# An antibody against the active-site face of thioredoxin

The binder, an antibody Fv, covers the surface of thioredoxin around its active site: an exposed tryptophan, the start of the following helix, and several neighbouring loops. All structures and binding outcomes here come from computation, with nothing measured in the laboratory.

Target sequence: MAHKAIELTDANFEEIINSDKPVLVDFWAEWCGPCRMVGPVVEELAGDYEGRVVVGKVDVDANPQTSAKFGIRSIPTLLVFKNGQVVDKQVGAVPKNVLAQKLDGQLA

Starting design: VH: QVQLVQSGAEVKKPGASVKVSCKAFGYTFTKLNIHWVRQAPGQGLEWVGWIFPKQGTTKYAQKFQGRVTMTRDTSISTAYMELSRLRSDDTAVYYCARDSEDEVYNYIDVWGQGTMVTVSS VL: DIQMTQSPSSVSASVGDRVTIACRASQDIFILLNWYQQRPGKAPQLLIYAASNLHSGVPSRFSGSGSGTDFTLTINSLQPEDFATYYCQQNTSTTLTFGGGTKLEIK

Predicted complex (target, then binder):
Amino acid sequence: MAHKAIELTDANFEEIINSDKPVLVDFWAEWCGPCRMVGPVVEELAGDYEGRVVVGKVDVDANPQTSAKFGIRSIPTLLVFKNGQVVDKQVGAVPKNVLAQKLDGQLA
Amino acid sequence: QVQLVQSGAEVKKPGASVKVSCKAFGYTFTKLNIHWVRQAPGQGLEWVGWIFPKQGTTKYAQKFQGRVTMTRDTSISTAYMELSRLRSDDTAVYYCARDSEDEVYNYIDVWGQGTMVTVSS
Amino acid sequence: DIQMTQSPSSVSASVGDRVTIACRASQDIFILLNWYQQRPGKAPQLLIYAASNLHSGVPSRFSGSGSGTDFTLTINSLQPEDFATYYCQQNTSTTLTFGGGTKLEIK
């Protein structure tokens, strides 16, 4: 499995979401069972959208400031950013095609 | 061999508390969530909550919020569920159960034998 | 929370019969549905995970299907040991919900 998703932290989050490309962010934690399915999907998307979408992951236990800023109350949660603003949100584990459709909508 | 072994049956009066233990064998206790699931006589399965032993992080079903406390002692690979202010409708078999080691999908693959808790006057 | 509705609540069948049990979720849960079998007096055991994957050691007469909100468990050619109660369960986030169960009885 290609490991192309980047690690997002309280320190680098703001810089990354202000990319000139759409940004997909996976909020997860080790204790989150359903996050196990989403992790590999997010890595696949990072590969599929290389050069067009920035894909990152936030461990909510290690990065509480970022989680609090976006009101993450349940995980997995995926946020799509464009120009530093949330433009789409998915709560709960979903298949790759649901996330791909959200990303494609931001690239049109 | 992966196994969960629970403490013995309990008889309690309304208003009391009960603490059920669940000792884990044959795997790394700290790496997988332990669920607690109860079953009233003749009834279906009801999820109570889970604990992640590595950190002690918990999640409780809303119905039990404020009455249940889940803890663990990693030195003896044991999880605990304490239910307070018992009522007669808390009479049930209480199971502990472990999340799978599956890298993608989350499911419960190992169950304890169950602990009967009877609440009566 | 996501509610899981099983139907029927009970079914009578004979050895050799084919039985189908339904489970409906109150919202889209993709394929994140598990099936458990509980024999009388015993703890539940996993049968099927992620809608259609047989757990190790589960006989091939068991199969699961569905996605979204509607799921089925099918038992082909019932055996005496299959008379039990069956539960579906979802976990798309950090909370879990079981269906009410389907009791399969010998006719």

Numbering runs sequentially along each chain. Binder residues are marked heavy or light, and each trial modifies the incumbent, the best design so far.

## Around target Trp31 and Met37

What happens on changing heavy Phe52 to Lys, Gln55 to Leu and Val104 to Tyr, with light Phe30 to Met? The modelled interface deteriorates sharply. In the incumbent, heavy Phe52 rests against target Glu30 and Trp31, heavy Gln55 hydrogen-bonds to target Asp61, and the other two touch target Met37. The variant cannot be placed reliably, and no single replacement can be blamed.

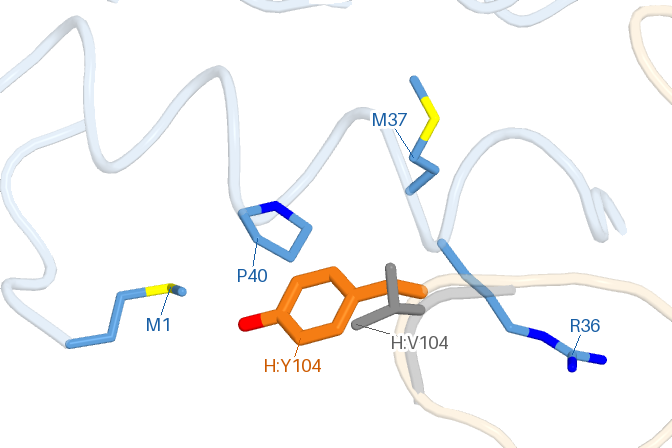
Heavy Val104 to Tyr is overlaid on the earlier pose, with the old side chain gray, the new one orange, and target Arg36, Met37 and Pro40 blue. Throughout, dashed lines are the polar contacts of just the one model drawn; only those that persist from model to model count as bonds in the text.

Does light Phe30 to Val make a difference? Predicted binding is about the same, and the incumbent stays. The ring lies against target Met37 and Pro95, whereas valine keeps only the proline contact, suggesting that a smaller nonpolar group suffices here.

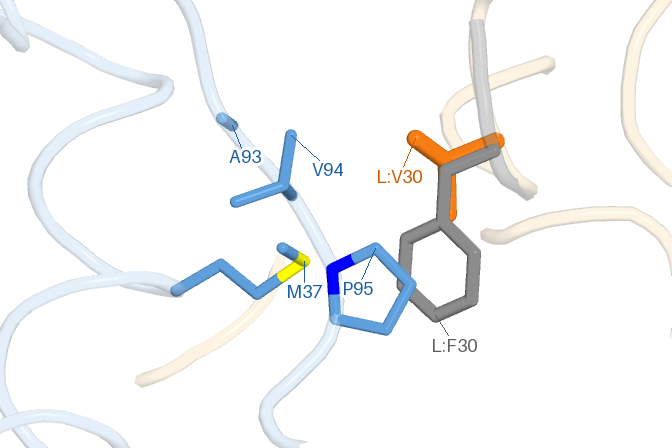
Light Phe30 to Val is shown beside target Met37, Ala93, Val94 and Pro95.

What about heavy Phe52 to Met and Thr57 to Ile, with light Phe30 to Ala and Leu32 to Val? This set is expected to hurt badly. The original heavy residues flank target Trp31, and the light pair meets target Met37. Loosening both nonpolar patches could explain the loss, although the new geometry is uncertain.

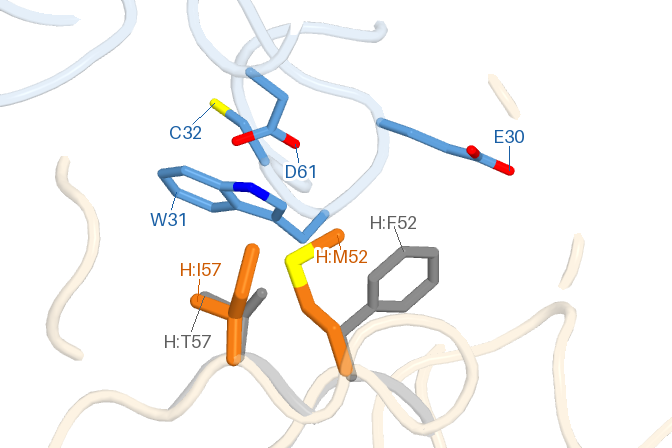
Heavy Phe52 to Met and Thr57 to Ile are overlaid on the earlier pose near target Glu30, Trp31 and Asp61.

How do heavy Asn33 to Pro, Phe52 to Asn, Ser100 to Tyr and Val104 to Ile fare together? The modelled interface deteriorates greatly, leaving no dependable pose. Heavy Asn33 normally hydrogen-bonds to the backbone of target Trp31, which proline's side chain cannot do. That is only one possible cause among these replacements.

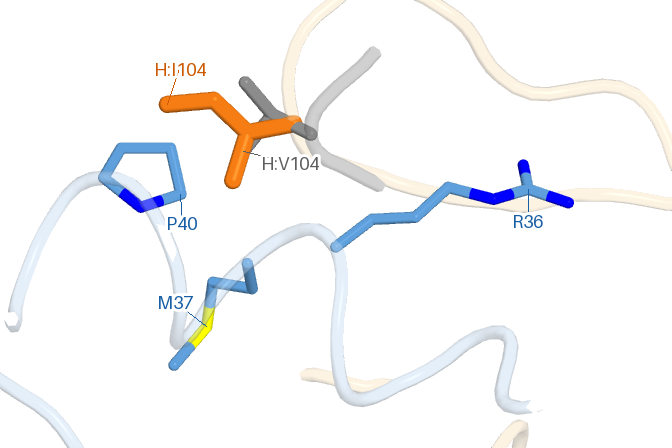
Heavy Val104 to Ile is overlaid on the earlier pose near target Arg36, Met37 and Pro40.

What does heavy Val104 to Ala do alone? It is expected to hurt. This CDR-H3 valine holds target Met37 through both side-chain packing and a hydrogen bond between backbones. Alanine could in principle keep that bond, so lost packing is the likelier explanation, though its placement is unresolved.

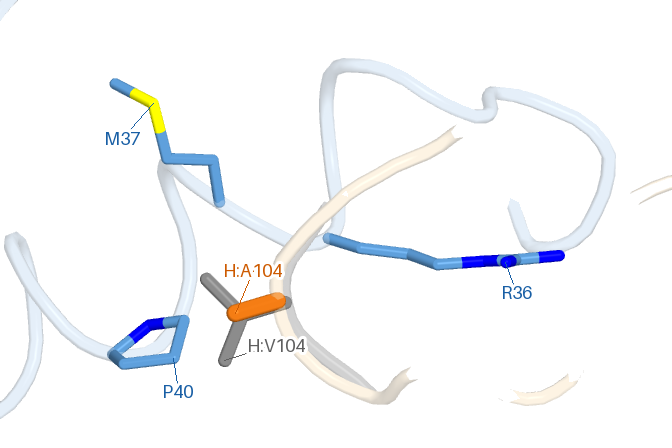
Heavy Val104 to Ala appears with target Arg36, Met37 and Pro40.

And heavy Asn33 to Phe? The modelled interface deteriorates severely. A bulky ring in CDR-H1 replaces the amide that bonds to the backbone of target Trp31. No trustworthy pose emerges, but the ring cannot supply that bond and may also crowd the site.

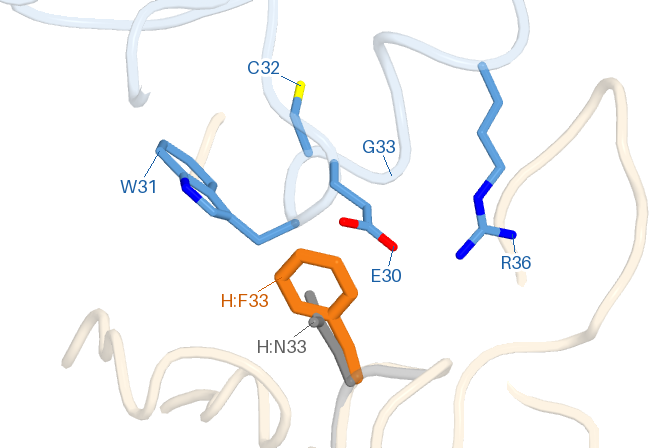
Heavy Asn33 to Phe is overlaid on the earlier pose near target Trp31, Cys32 and Gly33.

What follows from heavy Trp50 to Tyr, Phe52 to Trp and Thr57 to Leu, plus light Ser93 to Tyr? Together they are expected to hurt greatly. The heavy positions cradle target Trp31, while light Ser93 only grazes the area around target Pro34 and Ile75. The new contacts are unknown, but the cradle may depend on shape as well as aromatic character, or the light tyrosine may lack room.

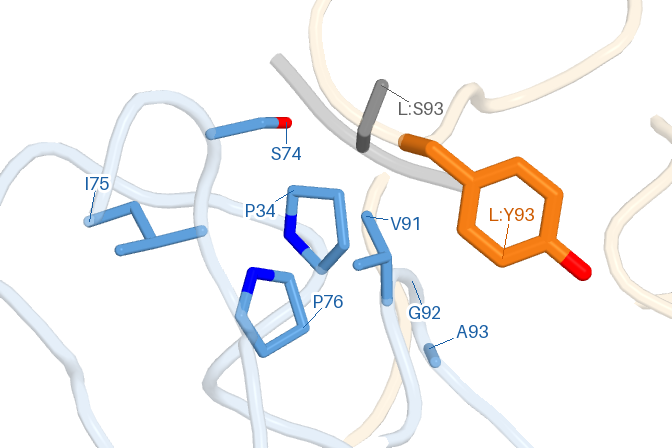
Light Ser93 to Tyr is overlaid on the earlier pose near target Pro34, Ser74, Ile75 and Pro76.

## Target Arg36 and the surrounding loops

Where do heavy Phe52 to Val, Gln55 to Phe, Thr57 to Phe and Asp102 to Tyr lead? The modelled interface deteriorates steeply. The trial removes a ring beside target Trp31 and the polar partner of target Asp61, and alters a residue whose backbone bonds to target Arg36. With no reliable pose, their separate effects remain obscure.

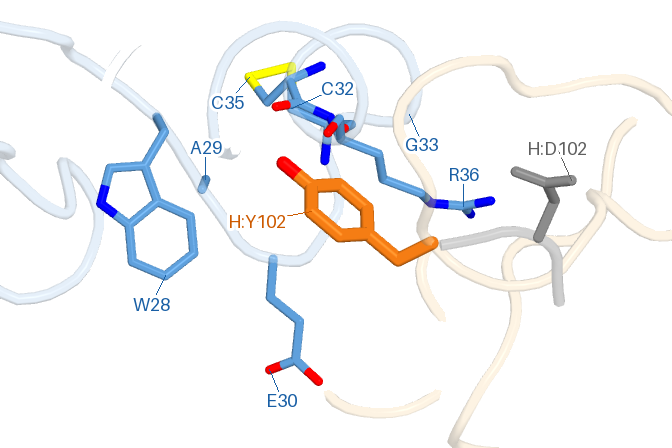
Heavy Asp102 to Tyr is overlaid on the earlier pose near target Glu30, Gly33 and Arg36.

What comes of heavy Thr57 to Ser, Asp99 to Glu and Val104 to Thr, with light Ser93 to Gly? They are expected to hurt considerably. Heavy Asp99 and light Ser93 scarcely reach the target in the incumbent, whereas heavy Thr57 and Val104 lean on target Trp31 and Met37 respectively. Serine loses a methyl group and threonine trades one for a hydroxyl, perhaps weakening that packing, but the variant has no settled placement.

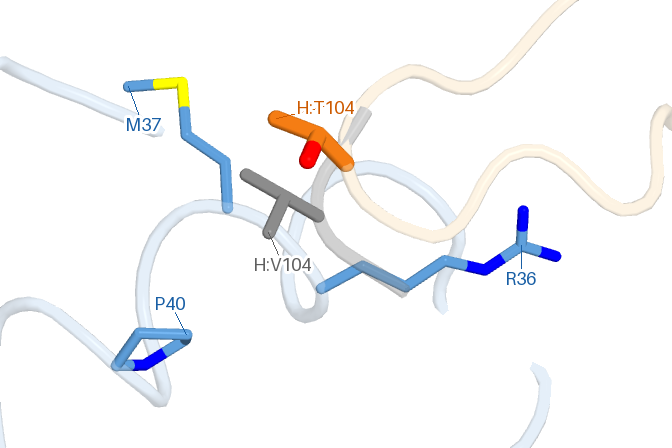
Heavy Val104 to Thr is shown with target Arg36, Met37 and Pro40.

How does the design respond to heavy Leu32 to Glu and Ser100 to Tyr, with light Phe30 to Tyr and Thr92 to Arg? Its modelled interface deteriorates drastically. Before the change, heavy Leu32 skims target Arg36, and the backbones of heavy Ser100 and light Thr92 bond to target Arg36 and Ala93 respectively. Larger side chains might displace those backbones, though the new arrangement is too uncertain to tell.

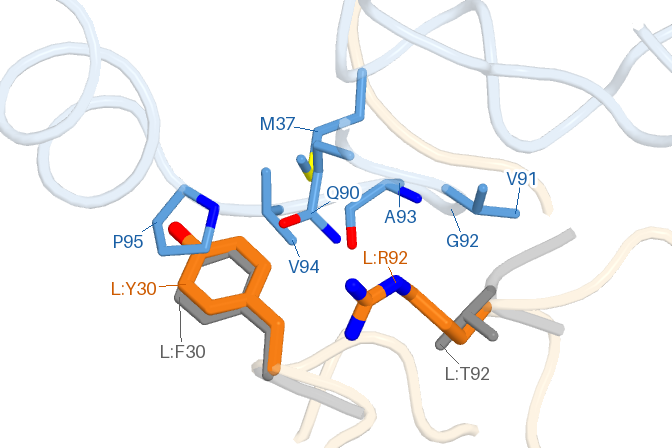
Light Thr92 to Arg and Phe30 to Tyr are overlaid on the earlier pose near target Met37, Ala93 and Pro95.

What is the effect of heavy Phe52 to Arg by itself? It is expected to hurt a great deal. Arginine could conceivably pair with target Glu30, yet no credible pose results. The phenyl ring's fit against target Glu30 and Trp31 seems to matter, consistent with every earlier trial that replaces it.

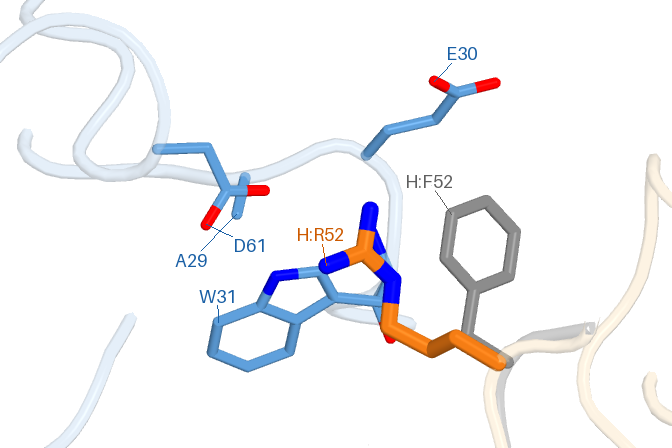
Heavy Phe52 to Arg is overlaid on the earlier pose near target Glu30, Trp31 and Asp61.

How about heavy Ser100 to Trp? The modelled interface deteriorates. Serine's backbone bonds to target Arg36, and the variant's contacts cannot be assigned. A large ring may disturb this part of CDR-H3, which would also fit the trials with tyrosine here.

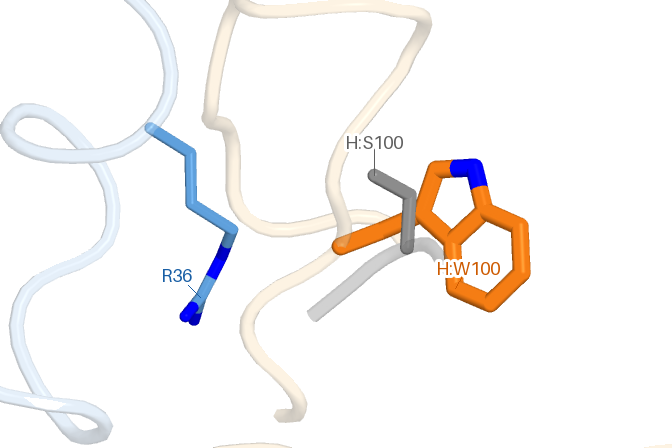
Heavy Ser100 to Trp appears beside target Arg36.

Does heavy Asp102 to Thr change anything? The modelled interface holds roughly level, so the incumbent is retained. Both residues bond to target Arg36 through the backbone, suggesting that the negative charge is dispensable.

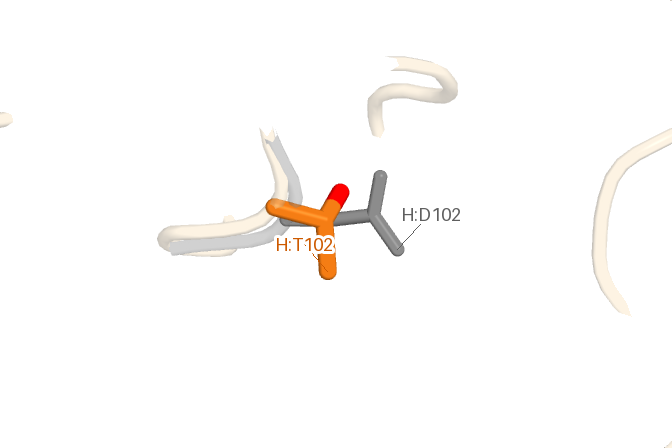
Heavy Asp102 to Thr is shown with no target residue near enough to draw.

## Around target Gly33, Pro34 and Ala93

What results from light Asn91 to Pro? This replacement is expected to hurt severely. The asparagine only brushes target Pro34, so direct contacts do not explain the loss. Proline may distort CDR-L3, but there is no firm pose to confirm it.

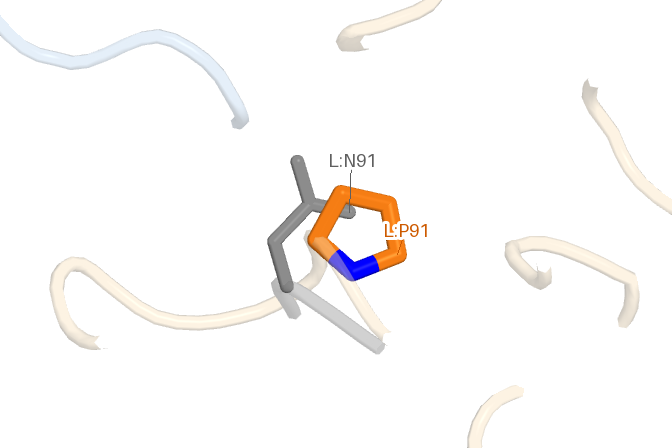
Light Asn91 to Pro is shown with no target residue within drawing range.

And heavy Asn106 to Gln? The modelled interface improves greatly, and this variant becomes the incumbent. Both amides lie against target Gly33, where the absence of a side chain allows a close approach. Glutamine's extra reach may improve the fit, but the unchanged contact does not account for so large a gain.

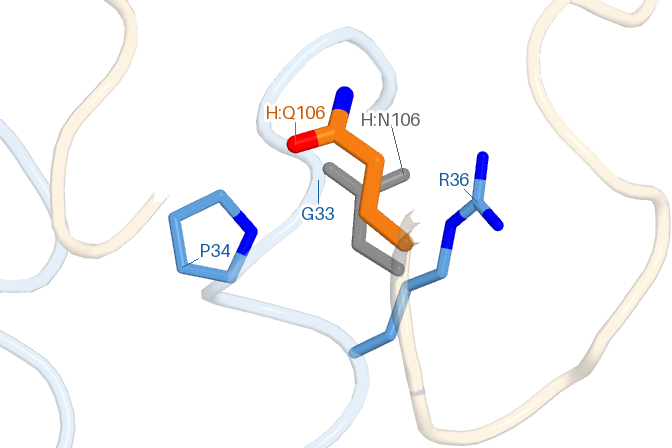
Heavy Asn106 to Gln appears with target Gly33, Pro34 and Arg36.

What happens with heavy Gln55 to Lys, Asp102 to Asn and Gln106 back to Asn, plus light Thr92 to Tyr? The combination is expected to help, and all of it is carried forward. Heavy Lys55 packs against target Asp61 and forms a salt bridge where glutamine offers a hydrogen bond. Light Tyr92 lies on target Gly92 and Ala93, which the incumbent's threonine by now only grazes.

Heavy Asn102 keeps the backbone bond to target Arg36, and heavy Asn106 touches both target Gly33 and Arg36. Elsewhere, heavy Lys59 gains contact with target Trp31, and light Thr94 with target Pro34. Charge pairing and a broad ring over small residues are plausible contributors, but neither is tested alone.

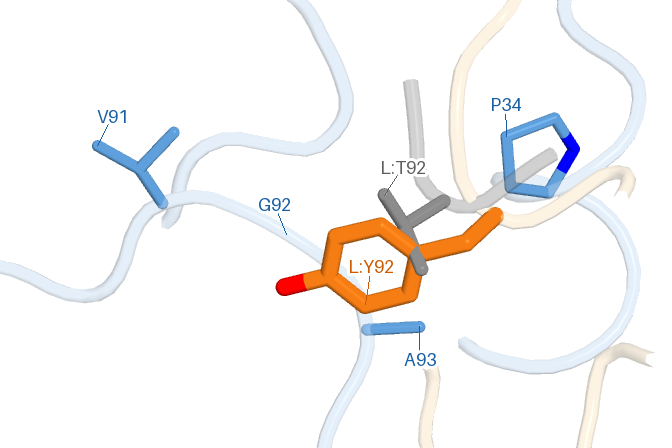
Light Thr92 to Tyr is shown beside target Pro34, Val91, Gly92 and Ala93.

## The whole interface

The best design overall carries heavy Lys55, heavy Asn102 and light Tyr92, and its modelled interface is far better than that of the start.

Final sequence: VH: QVQLVQSGAEVKKPGASVKVSCKAFGYTFTKLNIHWVRQAPGQGLEWVGWIFPKKGTTKYAQKFQGRVTMTRDTSISTAYMELSRLRSDDTAVYYCARDSENEVYNYIDVWGQGTMVTVSS VL: DIQMTQSPSSVSASVGDRVTIACRASQDIFILLNWYQQRPGKAPQLLIYAASNLHSGVPSRFSGSGSGTDFTLTINSLQPEDFATYYCQQNYSTTLTFGGGTKLEIK

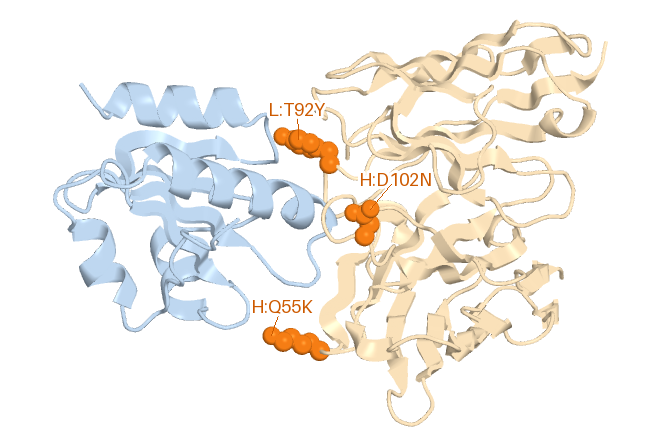
The final complex shows the target in pale blue and the binder in pale orange, with side chains that differ from the start as orange spheres.

The predictions favor enclosing target Trp31 with aromatic heavy Trp50 and Phe52, supported by heavy Thr57 and the small amide of heavy Asn33. Nearby, positive heavy Lys54 and Lys55 complement target Glu30 and Asp61. Target Met37 is best served by nonpolar neighbours, heavy Val104 and light Leu32, while light position 30 accepts phenylalanine or valine.

Along target Gly33 and Arg36, they favor a small residue at heavy 100 and an amide at heavy 106, with some freedom among compact polar residues at heavy 102. Tyrosine at light 92 suits target Gly92 and Ala93, at least in combination. The changes to avoid are losing the phenyl ring at heavy 52, shrinking heavy 104, adding bulky rings at heavy 33 or 100, and placing proline at light 91.